Biochemist: What is the target, and where does the binder sit?

Structural biologist: It is a CheW-like domain-containing protein from Acinetobacter, possibly one domain of it. The site spans helices, strands and loops, with both nonpolar and charged side chains.

Biochemist: Here is the target: MSNKSNVQNDLNIASAQGLSDLIAVSTGFVDVFKIQCYEQPDILLPQNLVLSVQVHLTGTKVMKWHDLELPVYAVHQPDLDEVTALIIEGEMPSRRFALLCDEMPEALRLRISEVVDVDQEVKENTGIFQYVSIREELCQIPNLDDIYETIIQD

And here is the starting minibinder, 66 residues long: MKDILEELKEIYKEAIKVKKKNKNVRRMAKMLWFIIFSGGKEAFLEKFSEEFIEKMLEFVKEVKKQ

The two are predicted to dock like this:
């Protein structure tokens, strides 16, 4: 398949062509985990970001995984003795962390267009990038950098 | 070296800094997040010409100045 890029074509319809390109991408599929969170909307997280899944005993502030000592971010219900730890990829290995949730999350295949924007203000220090709706269910897209920065300050 | 996925990651990083200023930047950031972290499937990346990438970055920078 040949590329049909033409500088004039791309420029003349920058807004319209840009919108058309975004719409075409929005019909593509992504594989996500829908992670249940205590007192927060479920997290939608691309499956590729999860390096490993482990059972974890609560009460520890760090988790060892291979040669790394990972900080933890808990979204599970309180008072659980045993939770699921998802090892989350960072921009580099030093920014990995363990997300602690109630259980193995639901796997979903979504069209990008199914992830509908919700115009709800995101409060500071929530670890939330944006609220969204999928199939009329309120969910969130996490801000992984904010989460990491928050948990390493503790 | 021109790596489309790396260029999209840079745009994403700039977009999330200013997502509250513009709903189209917020929409762009959401879309980029899914594309980048769904493994950068070739079918997604083929939709992004260098010119389009440059325009996306210029738009984000313009919003940053507001």
């Amino acid at each position: 398949m040949s590329n049909k890029s033409n500088v004039q074509n791309d420029l003349n319809i920058a807004s319209a062509q840009g919108l058309s390109d975004l719409i075409a991408v929005s019909t593509g599929f992504v594989d996500v985990f829908k992670i249940q969170c205590y007192e927060q909307p479920d997290i939608l997280l691309p499956q590729n970001l999860v390096l490993s899944v482990q059972v974890h005993l609560t009460g520890t502030k760090v988790m060892k995984w291979h040669d790394l000592e990972l900080p933890v971010y808990a979204v599970h219900q309180p008072d659980l003795d045993e939770v699921t730890a998802l090892i989350i990829e960072g921009e580099m290995p030093s920014r990995r962390f363990a997300l602690l949730c109630d259980e193995m999350p639901e796997a979903l295949r979504l069209r990008i267009s199914e992830v509908v924007d919700v115009d709800q203000e995101v409060k500071e220090n929530t670890g939330i990038f944006q609220y969204v709706s999928i199939r009329e269910e309120l969910c969130q897209i996490p801000n992984l950098d904010d989460i990491y920065e928050t948990i390493i300050q503790d | 070296m021109k790596d489309i996925l790396e260029e999209l990651k840079e745009i994403y990083k700039e977009a999330i800094k200013v997502k509250k200023k513009n709903k189209n930047v917020r929409r762009m950031a959401k879309m980029l997040w899914f594309i980048i972290f769904s493994g950068g499937k070739e079918a997604f990346l083929e939709k992004f010409s260098e010119e389009f990438i440059e325009k996306m970055l210029e738009f984000v920078k313009e919003v940053k100045k507001q």

Structural biologist: All the structures and outcomes we discuss are computed, not measured, so real binding may differ.

Biochemist: What does Lys13Asn do in the binder's first helix?

Structural biologist: Predicted affinity is about the same. The salt bridge to target Glu91 goes, asparagine finds no steady partner, and the pose shifts. That charge pair seems dispensable. The starting sequence remains our working design.

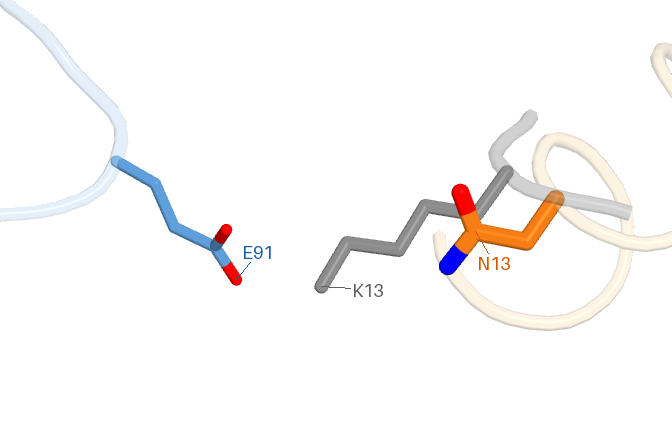
Lys13Asn near target Glu91, with the old side chain in gray, the new one in orange and target residues in blue. Each close-up shows one of several predicted models, with close polar atoms joined by dashes; the description keeps to bonds found in a majority of the models.

Biochemist: And Phe34Ser, in the second helix?

Structural biologist: That is predicted to weaken binding. The phenylalanine lies against target Val30, Val32, Ile112, Val115 and Ile141. A small polar serine probably cannot cover this greasy patch, and the binder is no longer placed with confidence.

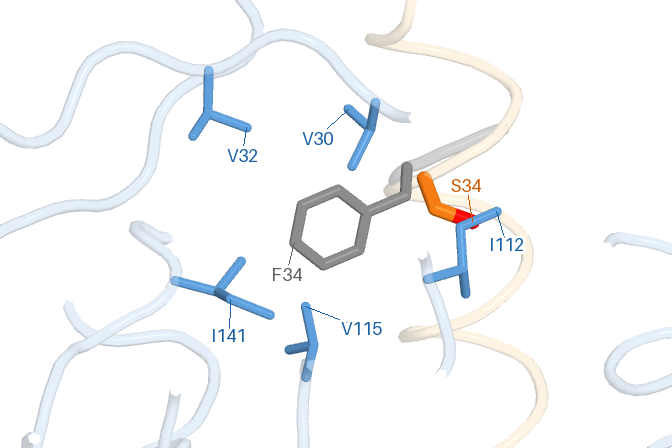
Phe34Ser with target Val30, Val32, Ile112, Val115 and Ile141.

Biochemist: What about Phe52Tyr, in the fourth helix?

Structural biologist: It scores level with the working design and is not kept. Phenylalanine touches target Gly18, Asp21 and Leu22. Tyrosine, with its added hydroxyl, hydrogen-bonds to the backbone of target Ser15 and Leu19 in a shifted pose, apparently an even trade.

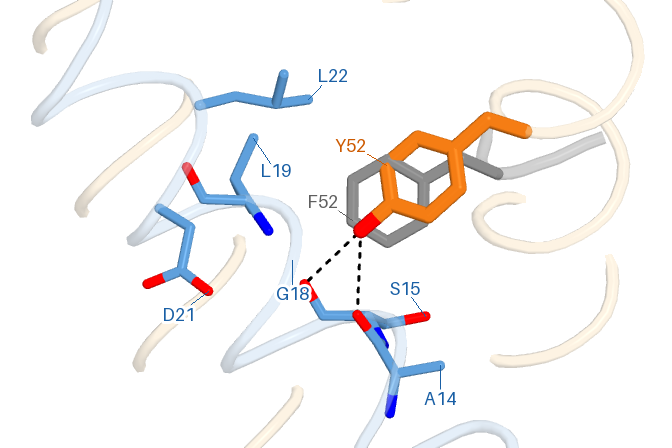
Phe52Tyr with target Ser15, Gly18, Leu19, Asp21 and Leu22.

Biochemist: How does Phe37Ser fare?

Structural biologist: Predicted affinity decreases. This second-helix ring rests on target Pro46 and Leu49, and with serine no reliable pose emerges. Losing that nonpolar contact is the likely cause.

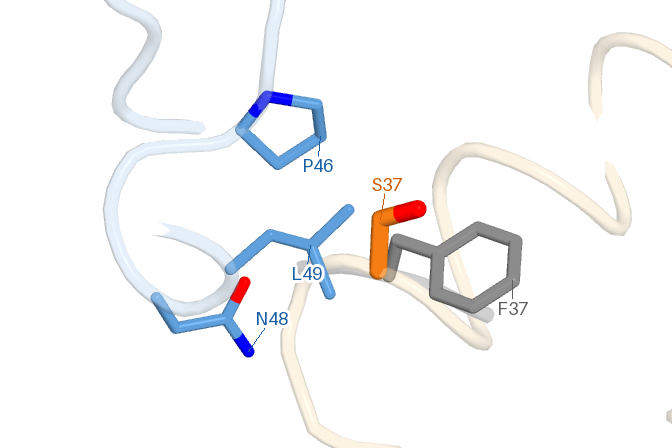
Phe37Ser with target Pro46, Asn48 and Leu49.

Biochemist: Suppose Phe34Trp comes with Ser38Leu?

Structural biologist: That design is expected to be a weaker binder, and its placement is uncertain. Binder Ser38, a turn beyond Phe34, touches target Val30 and makes a backbone hydrogen bond to target Asn48. Both replacements are bulkier and may crowd the surface, but neither can be blamed alone.

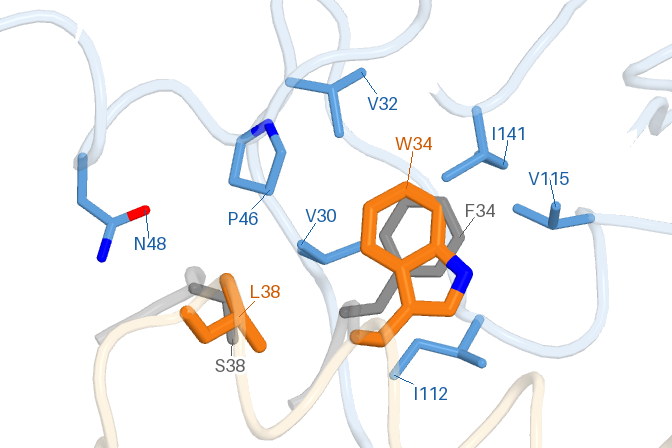
Phe34Trp and Ser38Leu with target Val30, Asn48, Ile112, Val115 and Ile141.

Biochemist: And Phe34Val with Lys55His?

Structural biologist: It scores below the working design, with no dependable pose. Valine is nonpolar but may be too short to span the patch under the ring. Binder Lys55, in the fourth helix, only grazes target Leu11, though its change could also contribute.

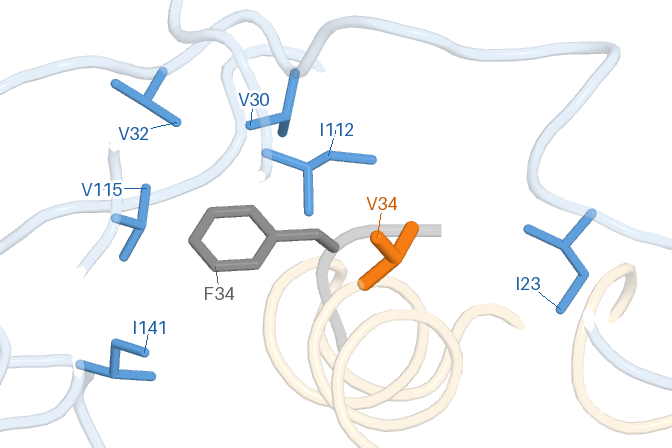
Phe34Val with target Val30, Val32, Ile112, Val115 and Ile141.

Biochemist: What happens with Ala43Glu, in the third helix?

Structural biologist: It is predicted to boost binding and joins the working design. Alanine has no steady contact, and glutamate merely brushes target Phe29, which hardly explains the gain. Elsewhere, binder Tyr12 and Trp33 meet target Phe129, and binder Phe37 gains a backbone hydrogen bond to target Asn48, while some other packing is lost. The effect may be indirect.

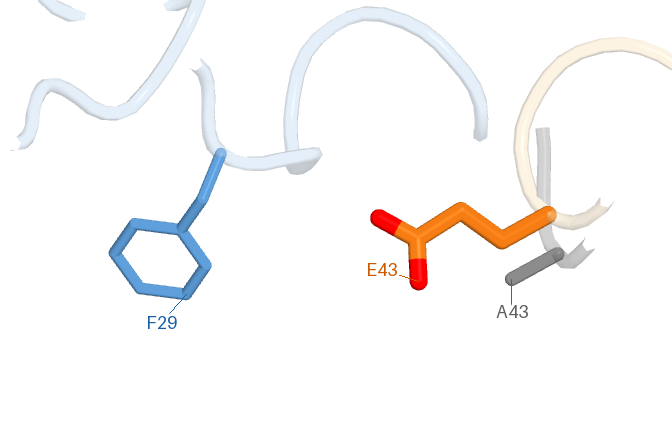
Ala43Glu beside target Phe29.

Biochemist: What about Lys30Leu, in the second helix?

Structural biologist: Predicted affinity increases, so this change is carried forward. Lysine forms a salt bridge with target Asp117 and a hydrogen bond to the backbone of target Val115. Leucine instead settles against target Val132 and Ile141, and in the shifted pose binder Phe37 reaches target Glu91. Covering those nonpolar strand residues seems worth more than polar bonds that compete with water.

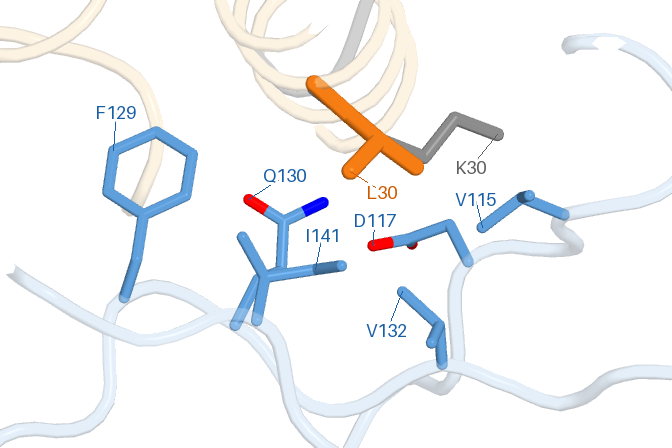
Lys30Leu with target Val115, Asp117, Val132 and Ile141.

Biochemist: How do Trp33Val and Lys55Phe do together?

Structural biologist: They are predicted to diminish binding sharply, leaving no trustworthy pose. The broad ring of binder Trp33 contacts target Pro46, Phe129, Ile141 and Pro142, a spread valine is unlikely to match. Binder Lys55 by now has a salt bridge to target Asp10, so either loss may matter.

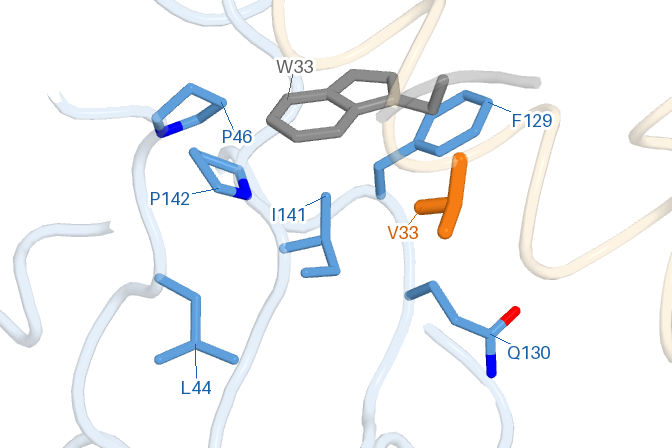
Trp33Val with target Pro46, Phe129, Ile141 and Pro142.

Biochemist: And Phe52Leu with Met56Glu?

Structural biologist: That design scores far below the working design and cannot be placed reliably. Binder Phe52 lies on the target helix at Leu19, Leu22 and Ile23, and binder Met56 also meets that isoleucine. Shrinking one and charging the other plausibly spoils this hydrophobic contact.

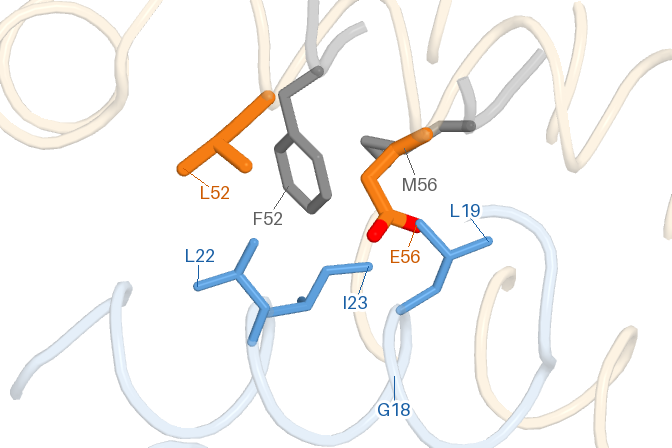
Phe52Leu and Met56Glu, laid onto the earlier pose, with target Leu19, Leu22 and Ile23.

Biochemist: What comes of Arg26Lys with Lys55Ala?

Structural biologist: Predicted binding hardly moves, and the working design stays. Binder Arg26, in the second helix, has salt bridges to target Asp117 and Asp119. Lysine instead hydrogen-bonds to the backbone of target Val118 and still touches target Gln130. Alanine drops the bridge to target Asp10, but new packing in the shifted pose may compensate.

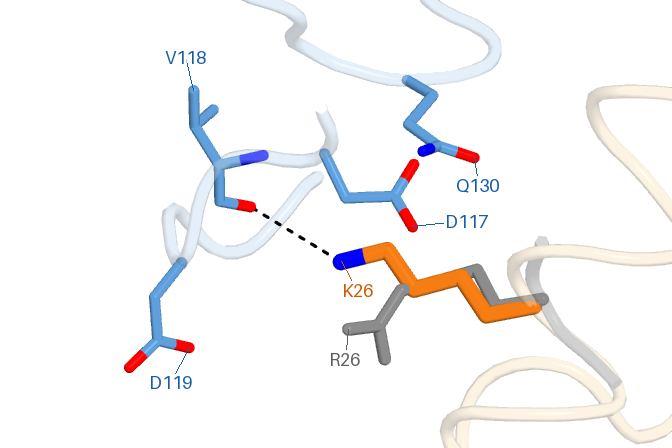
Arg26Lys with target Asp117, Val118, Asp119 and Gln130.

Biochemist: And Ala29Phe with Phe44Lys?

Structural biologist: The pair is predicted to weaken binding. The new ring does rest on target Phe129. However, binder Phe44, in the third helix, covers target Thr27 through Val30, whereas lysine scarcely reaches Thr27. The pose shifts, and binder Lys19 and Trp33 lose target Phe129. The added contact apparently cannot repay these losses.

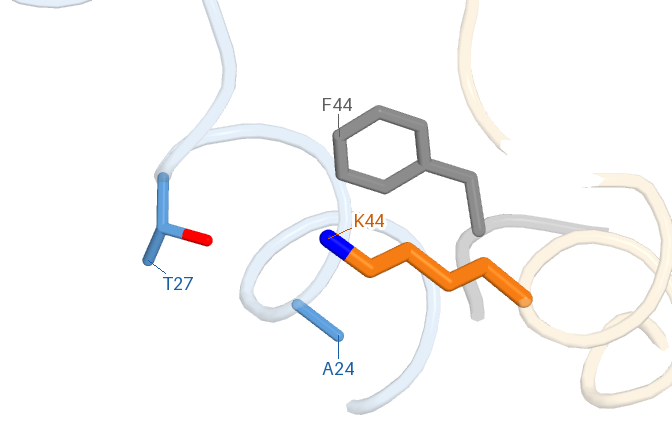
Phe44Lys with target Ala24 and Thr27, the old binder laid onto the new pose.

Biochemist: What if Arg26Lys is paired with Lys19Glu?

Structural biologist: This is expected to be a stronger binder, and both changes are kept. In the first helix, binder Lys19 hydrogen-bonds to the backbone of target Phe129, while glutamate only skims that area. Binder Lys26 trades arginine's salt bridges for backbone hydrogen bonds with target Val118 and Gln130, and binder Leu30 also meets that glutamine. These contacts may help, but neither change is seen alone.

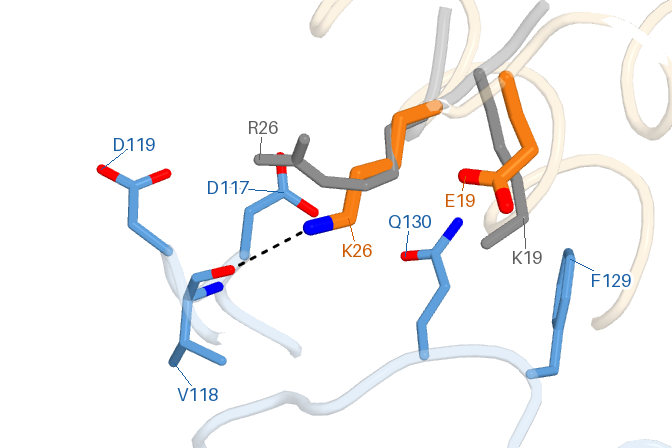
Arg26Lys and Lys19Glu with target Asp117, Val118, Asp119, Phe129 and Gln130.

Biochemist: Then what does Lys26Gly do?

Structural biologist: Predicted affinity decreases steeply, and the pose becomes uncertain. Glycine has no side chain to reach target Val118 or lie against target Gln130, and its flexibility may also loosen the helix.

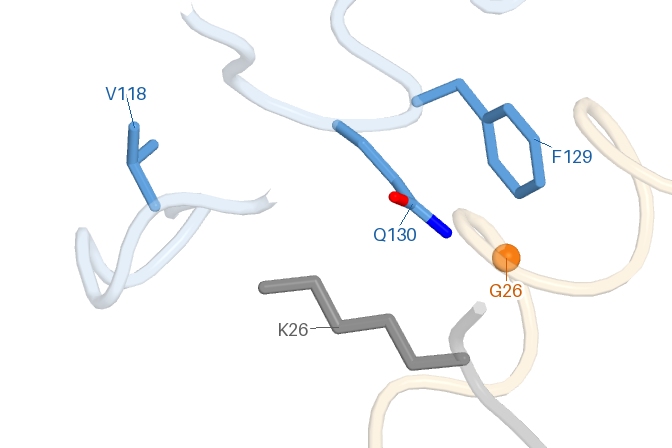
Lys26Gly, laid onto the earlier pose, with target Val118, Phe129 and Gln130.

Biochemist: How about Arg27Tyr with Leu30Ser?

Structural biologist: It is expected to be a much weaker binder, with no convincing placement. Binder Arg27 pairs with target Asp117 and hydrogen-bonds to the backbone of target Val115, while binder Leu30 covers target Gln130, Val132 and Ile141. Removing both the charge and the nonpolar cover probably undermines this end of the helix.

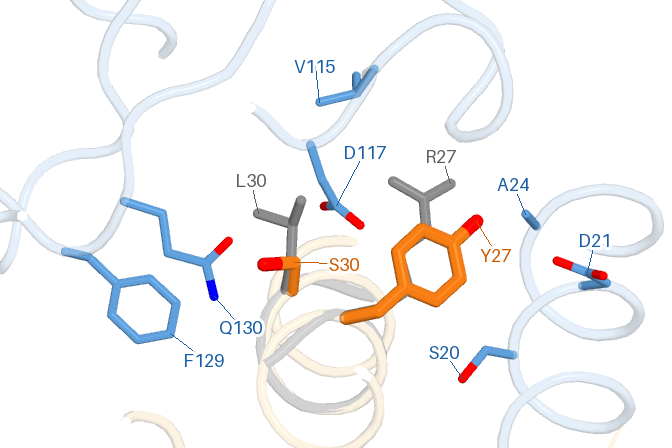
Arg27Tyr and Leu30Ser, laid onto the earlier pose, with target Ser20, Val115, Asp117 and Gln130.

Biochemist: And Ala29Ser?

Structural biologist: Predicted affinity is essentially unchanged, so alanine stays. It lightly touches target Phe129 and Gln130, and serine adds a hydrogen bond to the latter. That bond may only repay the cost of taking the hydroxyl out of water.

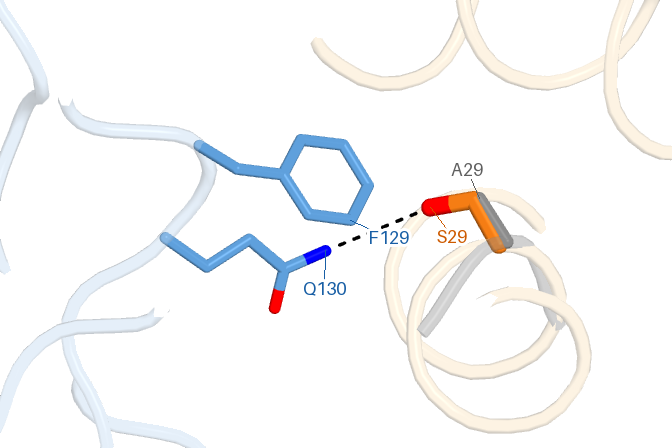
Ala29Ser with target Phe129 and Gln130.

Biochemist: What do Phe34Leu and Ser38Ala do?

Structural biologist: They are predicted to diminish binding greatly. Leucine keeps target Ile112 and Val115 but loses Val30 and Ile141, while alanine sits closer than serine on target Val30 and Pro46. Binder Arg27 also loses its hydrogen bond to target Val115, and binder Trp33 leaves target Pro142. This fits a preference for phenylalanine's shape at binder position 34, though the alanine may share the blame.

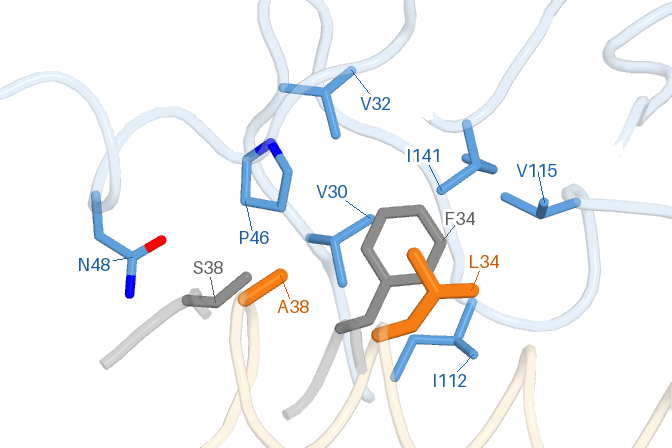
Phe34Leu and Ser38Ala with target Val30, Pro46, Ile112, Val115 and Ile141.

Biochemist: And Met31Val with Lys41Arg?

Structural biologist: Together they are predicted to strengthen binding, and both enter the working design. In the second helix, methionine contacts target Ile112, whereas valine meets target Ile23. In the following loop, lysine only brushes target Phe29 and Asp31, while arginine hydrogen-bonds to that phenylalanine's backbone. Either new contact could account for the gain.

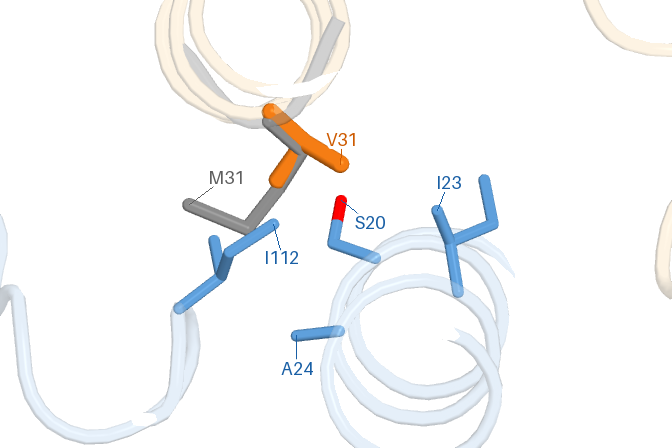
Met31Val with target Ser20, Ile23, Ala24 and Ile112.

Biochemist: Which design comes out best overall?

Structural biologist: The one carrying Lys19Glu, Arg26Lys, Lys30Leu, Met31Val, Lys41Arg and Ala43Glu. It is expected to be a far stronger binder than the start, and its interface is confidently predicted.

Its sequence is: MKDILEELKEIYKEAIKVEKKNKNVKRMALVLWFIIFSGGREEFLEKFSEEFIEKMLEFVKEVKKQ

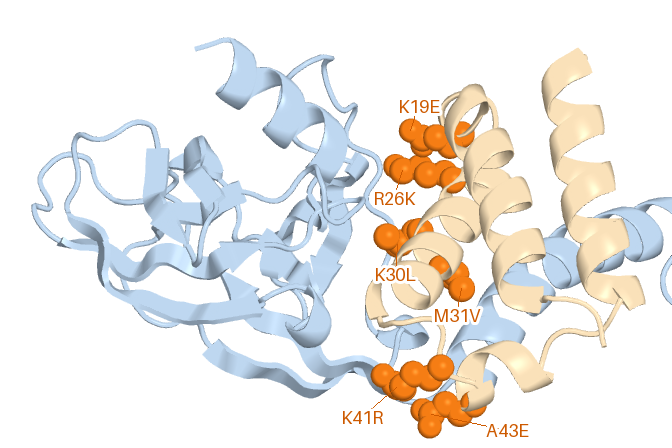
The whole final complex, with the target in pale blue, the binder in pale orange and side chains that differ from the start as orange spheres.

Biochemist: So what does this target want from a binder?

Structural biologist: The predictions favor a nonpolar face on the binder's second helix: Leu30 against target Val132 and Ile141, Trp33 across target Pro46, Phe129 and Pro142, Phe34 on the patch around target Val30 and Val115, and Phe37 beside target Leu49. Single changes support binder positions 30, 34 and 37, while the case for Trp33 rests on a pair. Binder Val31, Phe44, Phe52 and Met56 extend the nonpolar cover over target Leu19, Leu22, Ile23 and Thr27.

Around that face, they favor long, positively charged side chains that reach the target's backbone: binder Lys26 to target Val118, binder Arg27 to target Val115, with a salt bridge to Asp117, and binder Arg41 to target Phe29. Glutamate at binder position 43 is also favored, for unclear reasons.

They disfavor glycine at binder position 26, and designs that shrink the interface's aromatic residues or put charge on its nonpolar contacts. Every design replacing binder Phe34, with something larger or smaller, scores lower, and an extra hydrogen bond alone does not guarantee higher predicted affinity.